Designing a minibinder against a cyanobacterial DUF3368 protein

The target was a DUF3368 domain-containing protein from Cyanophyceae: MIIISDTSPITNLAGINQLNLLHRLYASVLVLMDERRGRTVAQELGLTIVGLLGILVQAKKSNLIPAVKPLMDQLIETMDFRISSQLYHAILQATDE

The starting design was a 63-residue minibinder: PPHIISLNMSSPEVLKFLEKVVKEAKKSGVSKKETSAIIQERLAEFAEKNPKLVQVYDLEDLQ

This is the structural model for those sequences.
């Protein structure tokens, strides 16, 4: 089970035909319908909110995808996904890519 | 009032629904912000019809 802050990870994964990663990784996904108040409550309960990049990193760690880079590149090119150069390279370093 | 939606990702019906809604929103050519709003509305509607597959919680129910 994971918590996502909005529908954006669902939209992006579906847009690159990778929505099945959520099914393969998690039995349940909780979506916060009011991101700001939902974040506050989740933090008070000690719950972790997971983002799109965290899902991709976990998918590689679980051997569901061979690499994160191709999917990040596809998100940038086809879904107007914006990521700083610093974070992009940090993700690749963390996943040995 | 803020809501939390719980999705049963083990259900092929939930996956098909999500793919359909995203594809429909993309075909309409709407912005990312409007796409998110459409998906949120469609999830709430789906939960009303399929309470075993998708559950809606009020934020207060987590406390």
């Amino acid at each position: 089970m994971i918590i996502i802050s909005d529908t954006s990870p669902i939209t992006n994964l579906a847009g690159i035909n990778q929505l099945n990663l959520l099914h393969r990784l998690y039995a349940s996904v909780l979506v916060l319908m009011d991101e700001r108040r939902g974040r506050t409550v989740a933090q008070e309960l000690g719950l972790t909110i997971v983002g799109l990049l965290g899902i991709l990193v976990q998918a590689k760690k679980s051997n569901l995808i061979p690499a994160v880079k191709p999917l990040m590149d596809q998100l940038i090119e086809t879904m107007d996904f914006r990521i700083s150069s610093q974070l992009y390279h940090a993700i690749l370093q963390a996943t040995d890519e | 009032p803020p809501h939390i939606i719980s999705l049963n990702m083990s259900s092929p019906e939930v996956l098909k629904f999500l793919e359909k809604v995203v594809k429909e929103a993309k075909k309409s050519g709407v912005s990312k912000k409007e796409t998110s709003a459409i998906i949120q509305e469609r999830l709430a509607e789906f939960a009303e019809k399929n309470p075993k597959l998708v559950q809606v919680y009020d934020l207060e129910d987590l406390q």

The site centred on a target strand and its flanking loops, where the binder's first strand made backbone hydrogen bonds to target V29, V31 and M33. The binder's helices lay against target T7, I10, T11, A14 and L19, while a loop near its C-terminus met target V41 and L45 on another helix. All structures and outcomes here are model predictions, and none has been tested experimentally.

Each trial altered the current lead, meaning the best design up to that point. Residues belong to the binder unless marked as the target's.

Trial 1 made I5L in the first strand, where I5 paired with the backbone of target V31 and touched target M33. The change was predicted to leave binding about the same and was not kept. Leucine preserved both interactions, suggesting that either of these similarly sized hydrophobic residues could serve.

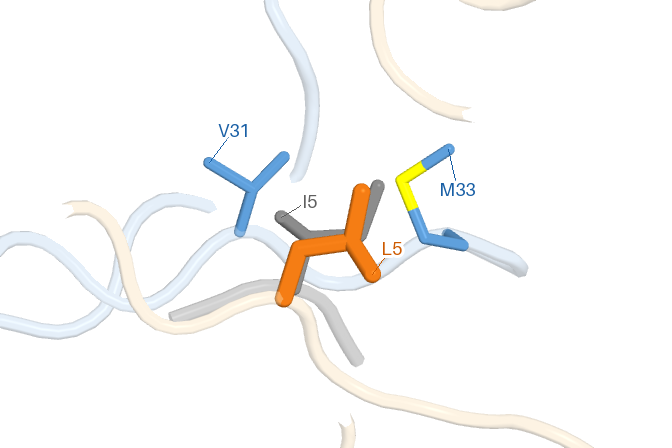
I5L beside target V31 and M33, with the old side chain gray, the new one orange and target residues blue. Here and below, any dashes link polar atoms that lie close in one sampled model; the text follows the consensus of the predictions, so the two can differ.

Trial 2 made L18Y in the first helix, where L18 rested against target I10 and L19. The predicted binding outlook was strongly negative, and leucine stayed. The complex could not be modelled with confidence, so there were no new contacts to read. Tyrosine's rigid ring and hydroxyl may have been hard to fit against this hydrophobic patch.

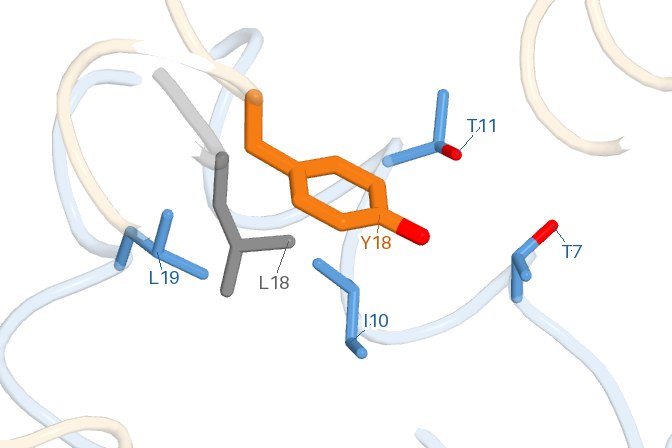
L18Y with target T7, I10, T11 and L19.

Trial 3 made K32I in the second helix, replacing a lysine that hydrogen-bonded to the backbone of target M79 and D80. The result was predicted to bind about as tightly as the current lead, which stood. Isoleucine lost those bonds but touched target M79, and T35 and S36 reached target T11. The gains and losses perhaps cancelled.

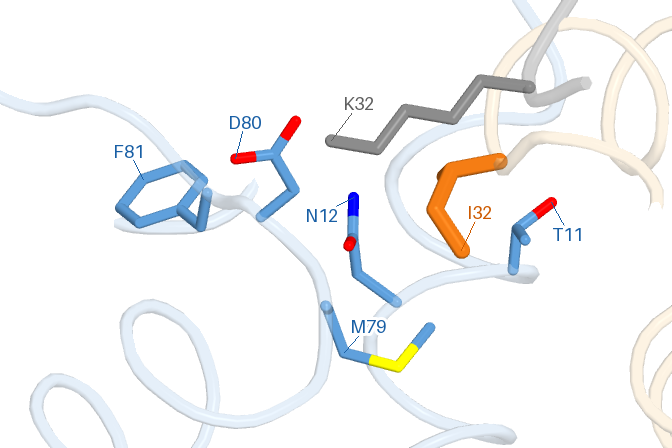
K32I near target T11, M79, D80 and F81.

Trial 4 made I4F/S6L in the first strand. I4 lay against target L30 and L32, while S6 only grazed target V29 and L30. The pair was predicted to impair binding and was dropped. F4 additionally reached target G38 and V41, and L6 settled against target L30. These added contacts did not explain the decline, and neither change could be singled out.

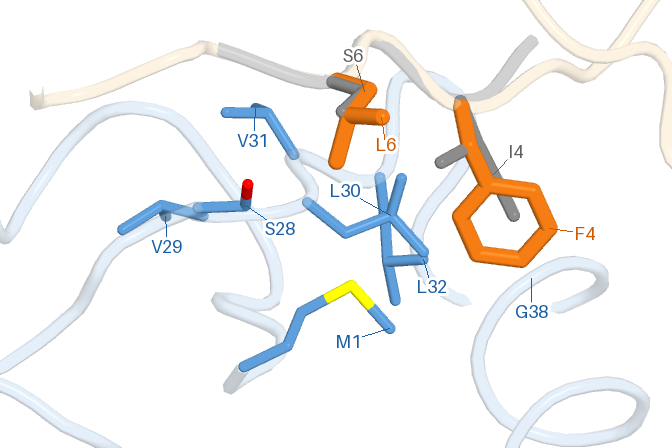
I4F/S6L with target V29, L30, L32 and G38.

Trial 5 made L7A at a strand residue whose backbone bonded to target V29. The computed outlook for binding was very poor, so the change was discarded. No reliable placement of the binder emerged. Since alanine can make the same backbone bond, the likely problem was the loss of hydrophobic bulk supporting the interface or the binder's fold.

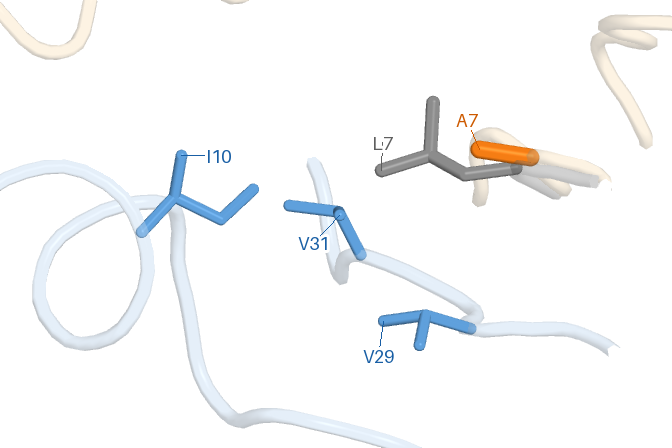
L7A with target I10, V29 and V31.

Trial 6 made K26R in the first helix, where lysine only brushed target G15 and M79. This design was predicted to bind more tightly and became the current lead. R26 lay against target M79, probably helped by arginine's longer reach and flat end group. Elsewhere, L7 gained contact with target V29, L15 met target L19, and S10 formed a backbone bond with target A27.

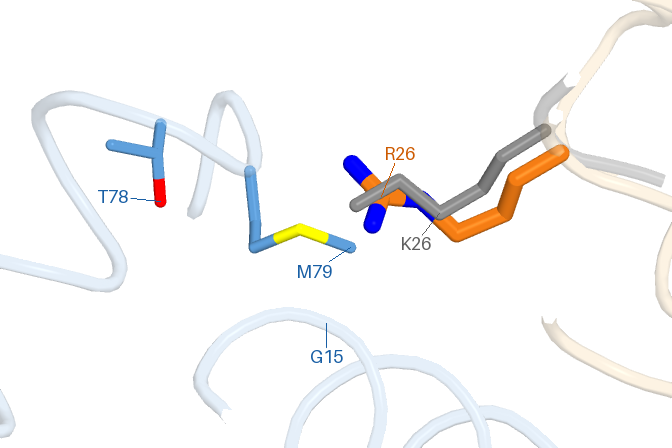
K26R beside target G15, T78 and M79.

Trial 7 made L62R in the C-terminal loop, where leucine now touched target L30 and L47. The change was expected to weaken binding and was set aside. Arginine found no lasting partner on the target, suggesting that a charged side chain was a poor substitute beside those leucines.

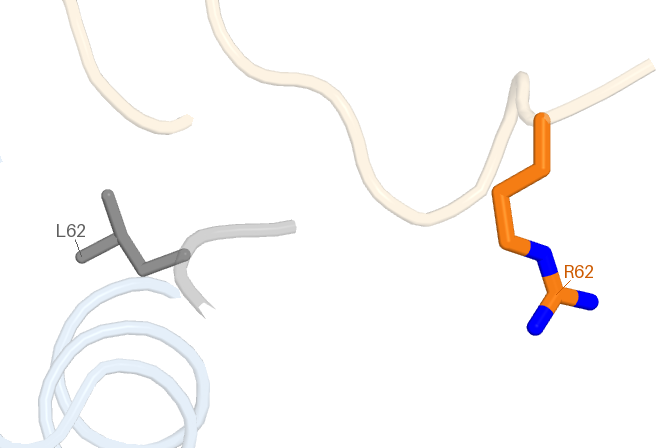
L62R, with the old binder overlaid on the new pose and no target residue near enough to draw.

Trial 8 made I5L/L59V. I5 met target V31 and M33, while L59, in the C-terminal loop, nestled among target L32, G38, V41 and A42. The predicted binding outlook was neutral, and neither change was kept. L5 preserved the strand contacts, whereas V59 reached only target G38 and V41. A smaller hydrophobic residue apparently sufficed there, at least alongside I5L.

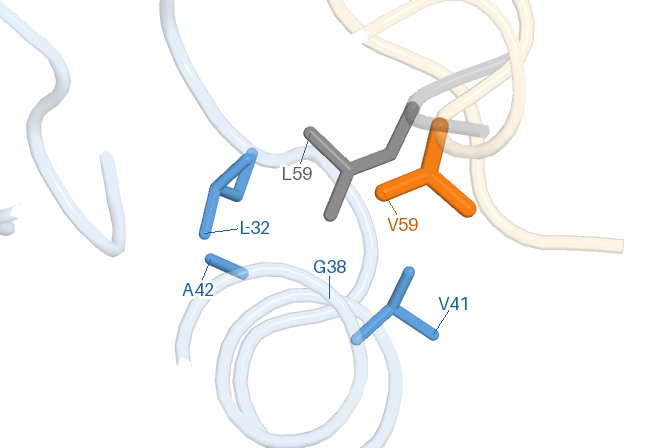
L59V against target L32, G38, V41 and A42.

Trial 9 made L59R, replacing the same leucine in its hydrophobic patch around target V41. The result was modelled as a looser binder than the current lead and was rejected. Arginine gave up the patch for a salt bridge with target E44, which seemingly did not repay the lost nonpolar contact.

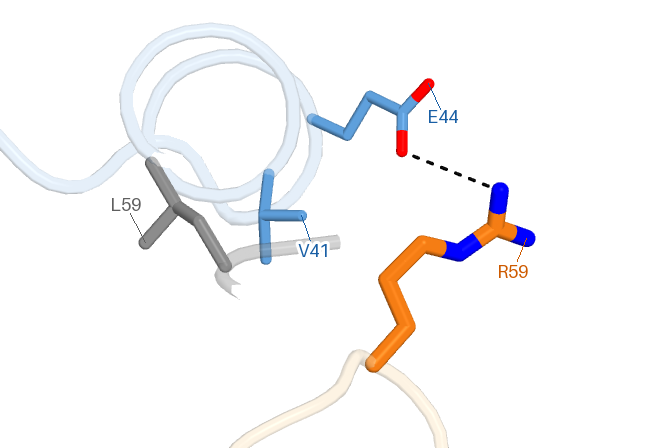
L59R with target V41 and E44, the old binder overlaid on the new pose.

Trial 10 made L7M/S10K. L7 bonded to the backbone of target V29 and touched target V29 and V31, while S10, in the following loop, shared a backbone bond with target A27. The predicted binding outlook was positive, and both changes entered the current lead. M7 kept its interactions with target V29, and K10 hydrogen-bonded to the backbone of target H23 while leaning on target A27. Methionine's flexibility or lysine's reach may have helped, but the trial did not separate them.

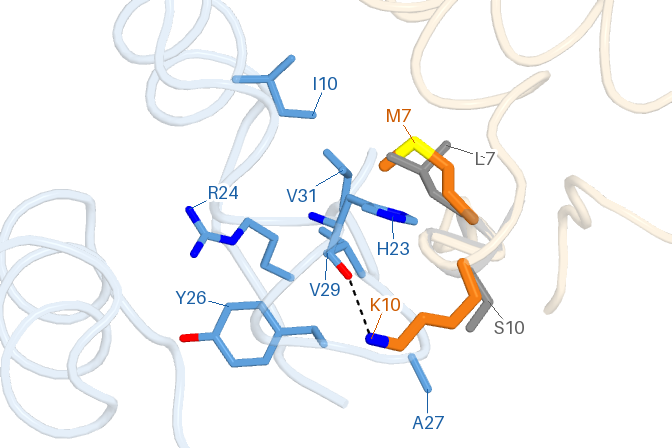
L7M/S10K with target H23, A27, V29 and V31.

Trial 11 made L18W, at a leucine now only lightly touching target I10 and L19. This binder was predicted to be much weaker than the current lead and was not retained. Tryptophan contacted target T7, I10 and T11, but M7 lost its packing against target V29 and M9 lost its hydrogen bond to target H23. Together with L18Y, this suggested too little room for a large aromatic ring.

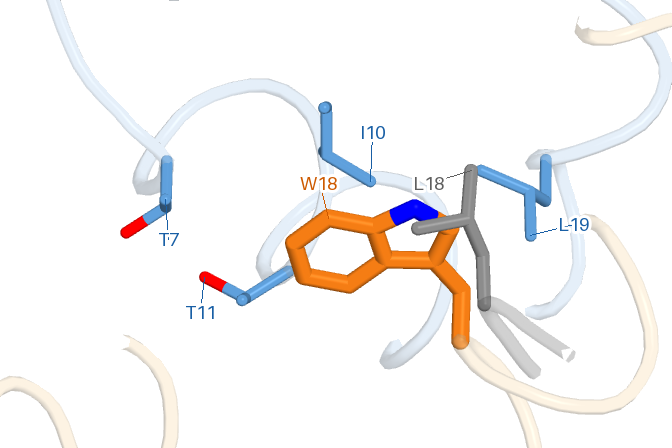
L18W among target T7, I10, T11 and L19.

Trial 12 made M9R in the loop after the first strand. M9 touched target L22, H23, S28 and V29, and its backbone bonded to target H23 and A27. The change was predicted to impair binding severely, so methionine stayed. The bound arrangement was too uncertain to interpret, though placing a charge beside target L22 and V29 would plausibly be costly.

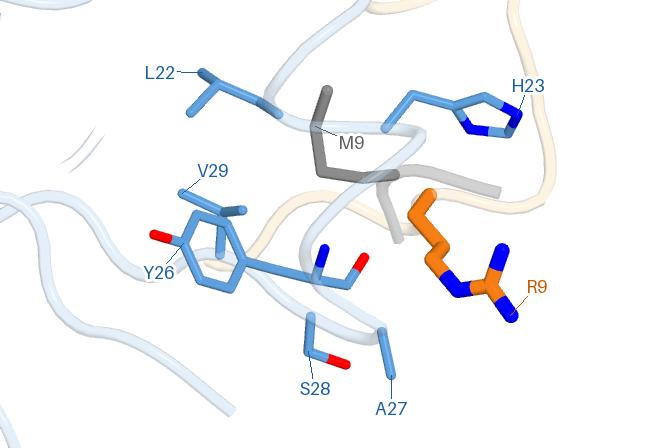
M9R with target L22, H23, A27, S28 and V29.

Trial 13 made M7A/L59E, with M7 starting against target V29 and L59 against target L32, G38, V41 and A42. The computed binding outlook was strongly negative, and the pair was dropped. A7 kept only the backbone bond, while E59 touched target V41 and formed a salt bridge with target R37. Both changes removed hydrophobic contact, so either or both could have been responsible.

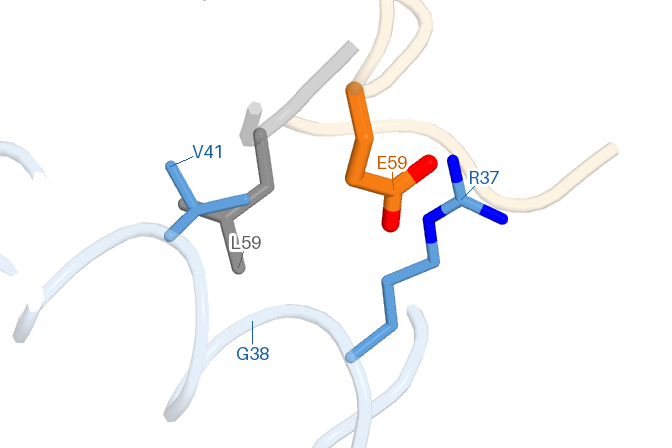
L59E with target R37, G38 and V41, the old binder overlaid on the new pose.

Trial 14 made K10I/L59G. K10 engaged target H23 and A27, and L59 occupied the patch around target V41. The design was predicted to bind far more loosely than the current lead and was discarded. I10 still met target H23, but G59 merely skimmed target R37, and M9 lost its hold on target H23. Emptying the patch and disturbing the M9 loop were both plausible causes.

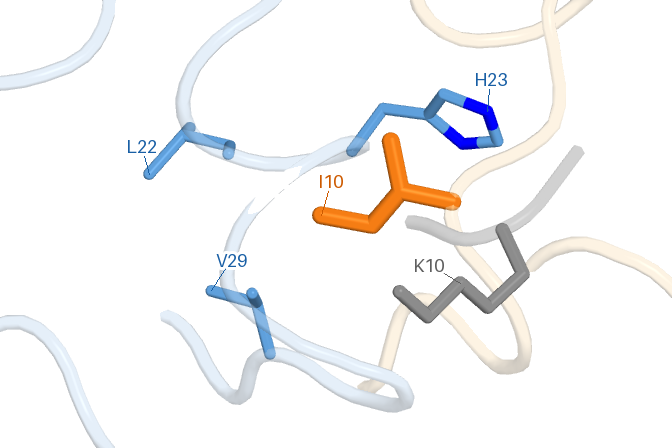
K10I with target L22, H23 and V29, the old binder overlaid on the new pose.

Trial 15 made Q40M in the second helix, where glutamine had only slight contact with target T7, L32 and M33. The change was predicted to improve binding and joined the current lead. Methionine fitted against target T7, V31 and M33, and M7 gained contact with target I10. A flexible nonpolar chain probably suited this largely hydrophobic surface better than a polar amide.

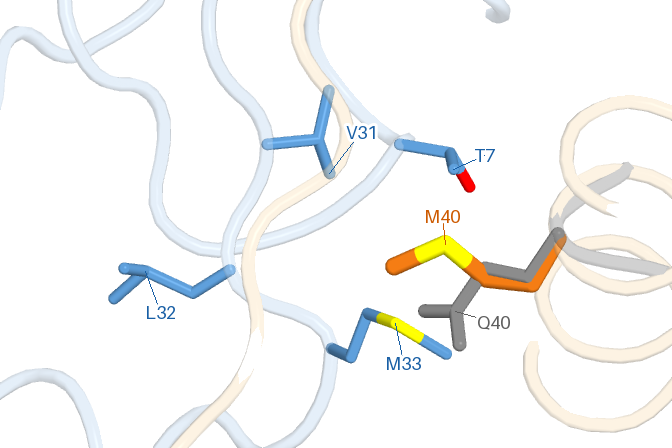
Q40M beside target T7, V31, L32 and M33.

Trial 16 made R26Y/E60D. R26 rested on target M79, while E60, in the C-terminal loop, grazed target V41 and L45. The predicted binding outlook was negative, and the current lead stood. Y26 left target M79 to touch target T11 and bond to its backbone, and the shorter D60 had no consistent target contact. Losing target M79 may have mattered, although the changes were not tested apart.

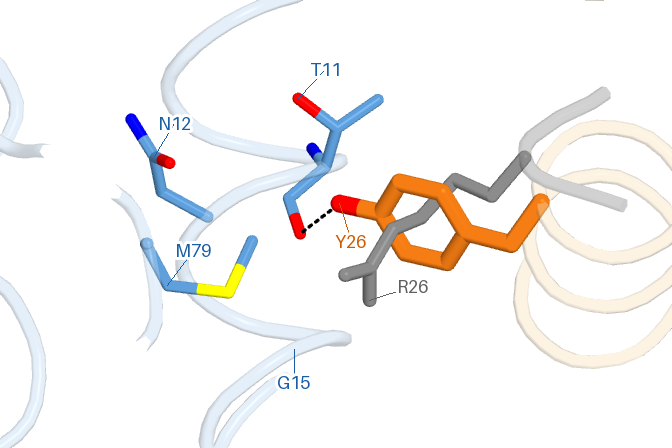
R26Y with target T11, N12, G15 and M79.

Trial 17 made M9L/R26W, with M9 initially against target L22, H23, S28 and V29 and R26 against target M79. The result was predicted to be a much looser binder and was rejected. L9 kept most of methionine's interactions but missed target S28, while W26 touched target G15 and M79. Elsewhere, I4 parted from target V31 and M7 from target I10. These modest shifts did not readily explain so large a decline.

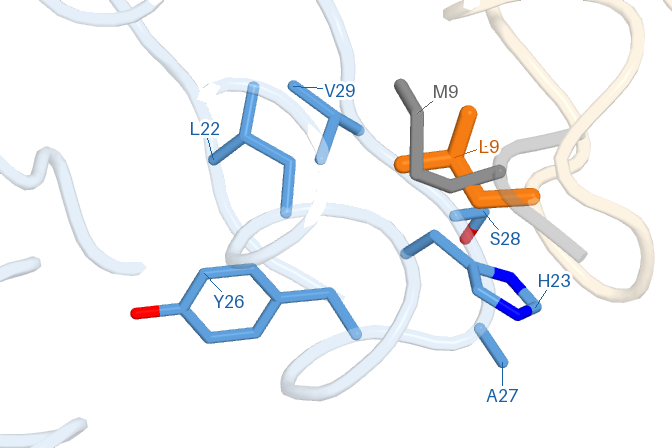
M9L with target L22, H23, A27, S28 and V29.

Trial 18 made H3Q/I5L in the first strand. H3 and I5 paired with the backbone of target M33 and V31 respectively, and both touched target M33. The pair was predicted to improve binding and was carried forward. The new residues made the same contacts, while I4 shifted from target V31 and L32 to target I3, and V56 reached target M33. The strand may have seated differently. I5L's earlier neutrality hinted at a role for H3Q, but H3Q was never tried alone.

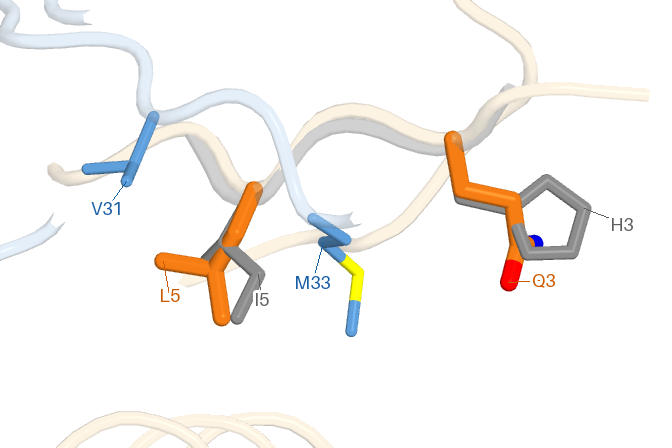
H3Q/I5L beside target V31 and M33.

Trial 19 made P2L/I4S. P2, just before the first strand, lay against target R37, G38 and V41, and I4 against target I3 and L30. The computed binding outlook was negative, so neither change was kept. L2 no longer reached target G38, S4 touched target L30 and L32, and Q3 and V56 lost their packing against target M33. Losing proline's rigidity or isoleucine's hydrophobic bulk could have unsettled this end of the strand.

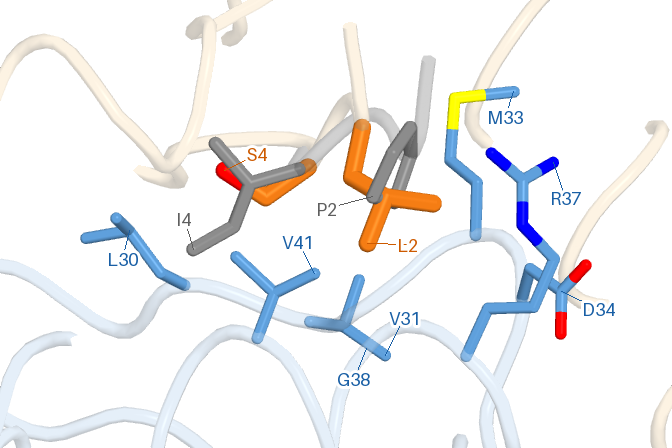
P2L/I4S with target L30, M33, R37, G38 and V41.

The best design overall came from trial 18. It carried H3Q/I5L/L7M/S10K/K26R/Q40M, had a confidently modelled interface, and was predicted to bind far better than the starting design.

Its sequence was: PPQILSMNMKSPEVLKFLEKVVKEARKSGVSKKETSAIIMERLAEFAEKNPKLVQVYDLEDLQ

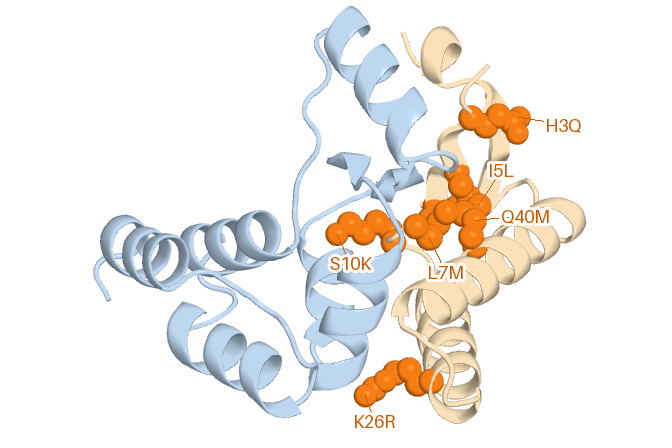
The whole final complex, with the target pale blue, the binder pale orange and side chains that differ from the start as orange spheres.

For this target, the predictions favored a binder strand whose positions 3, 5 and 7 paired with the backbone of target M33, V31 and V29, surrounded by nonaromatic hydrophobic side chains. These included leucine or methionine at 7, methionine at 9 beside target L22 and V29, leucine at 18 against target I10, and methionine at 40 over target V31 and M33. In the C-terminal loop, they favored leucine or valine at 59 against target G38 and V41, and leucine at 62 near target L30 and L47.

Arginine was preferred at 26, beside target M79. Position 5 accepted isoleucine or leucine, and position 32 lysine or isoleucine. Q3 and K10 were favored only as members of paired changes, and the case for keeping P2 and I4 also rested on pairs.

The predictions argued against large aromatic rings at 18, alanine at 7, and arginine at 9, 59 or 62. With less certainty, because other changes came with them, they also disfavored aromatic residues at 4 or 26 and glutamate or glycine at 59. Extra contacts or a new salt bridge did not reliably improve predicted binding, and the designs that fared best kept the hydrophobic patches covered with side chains of a fitting size.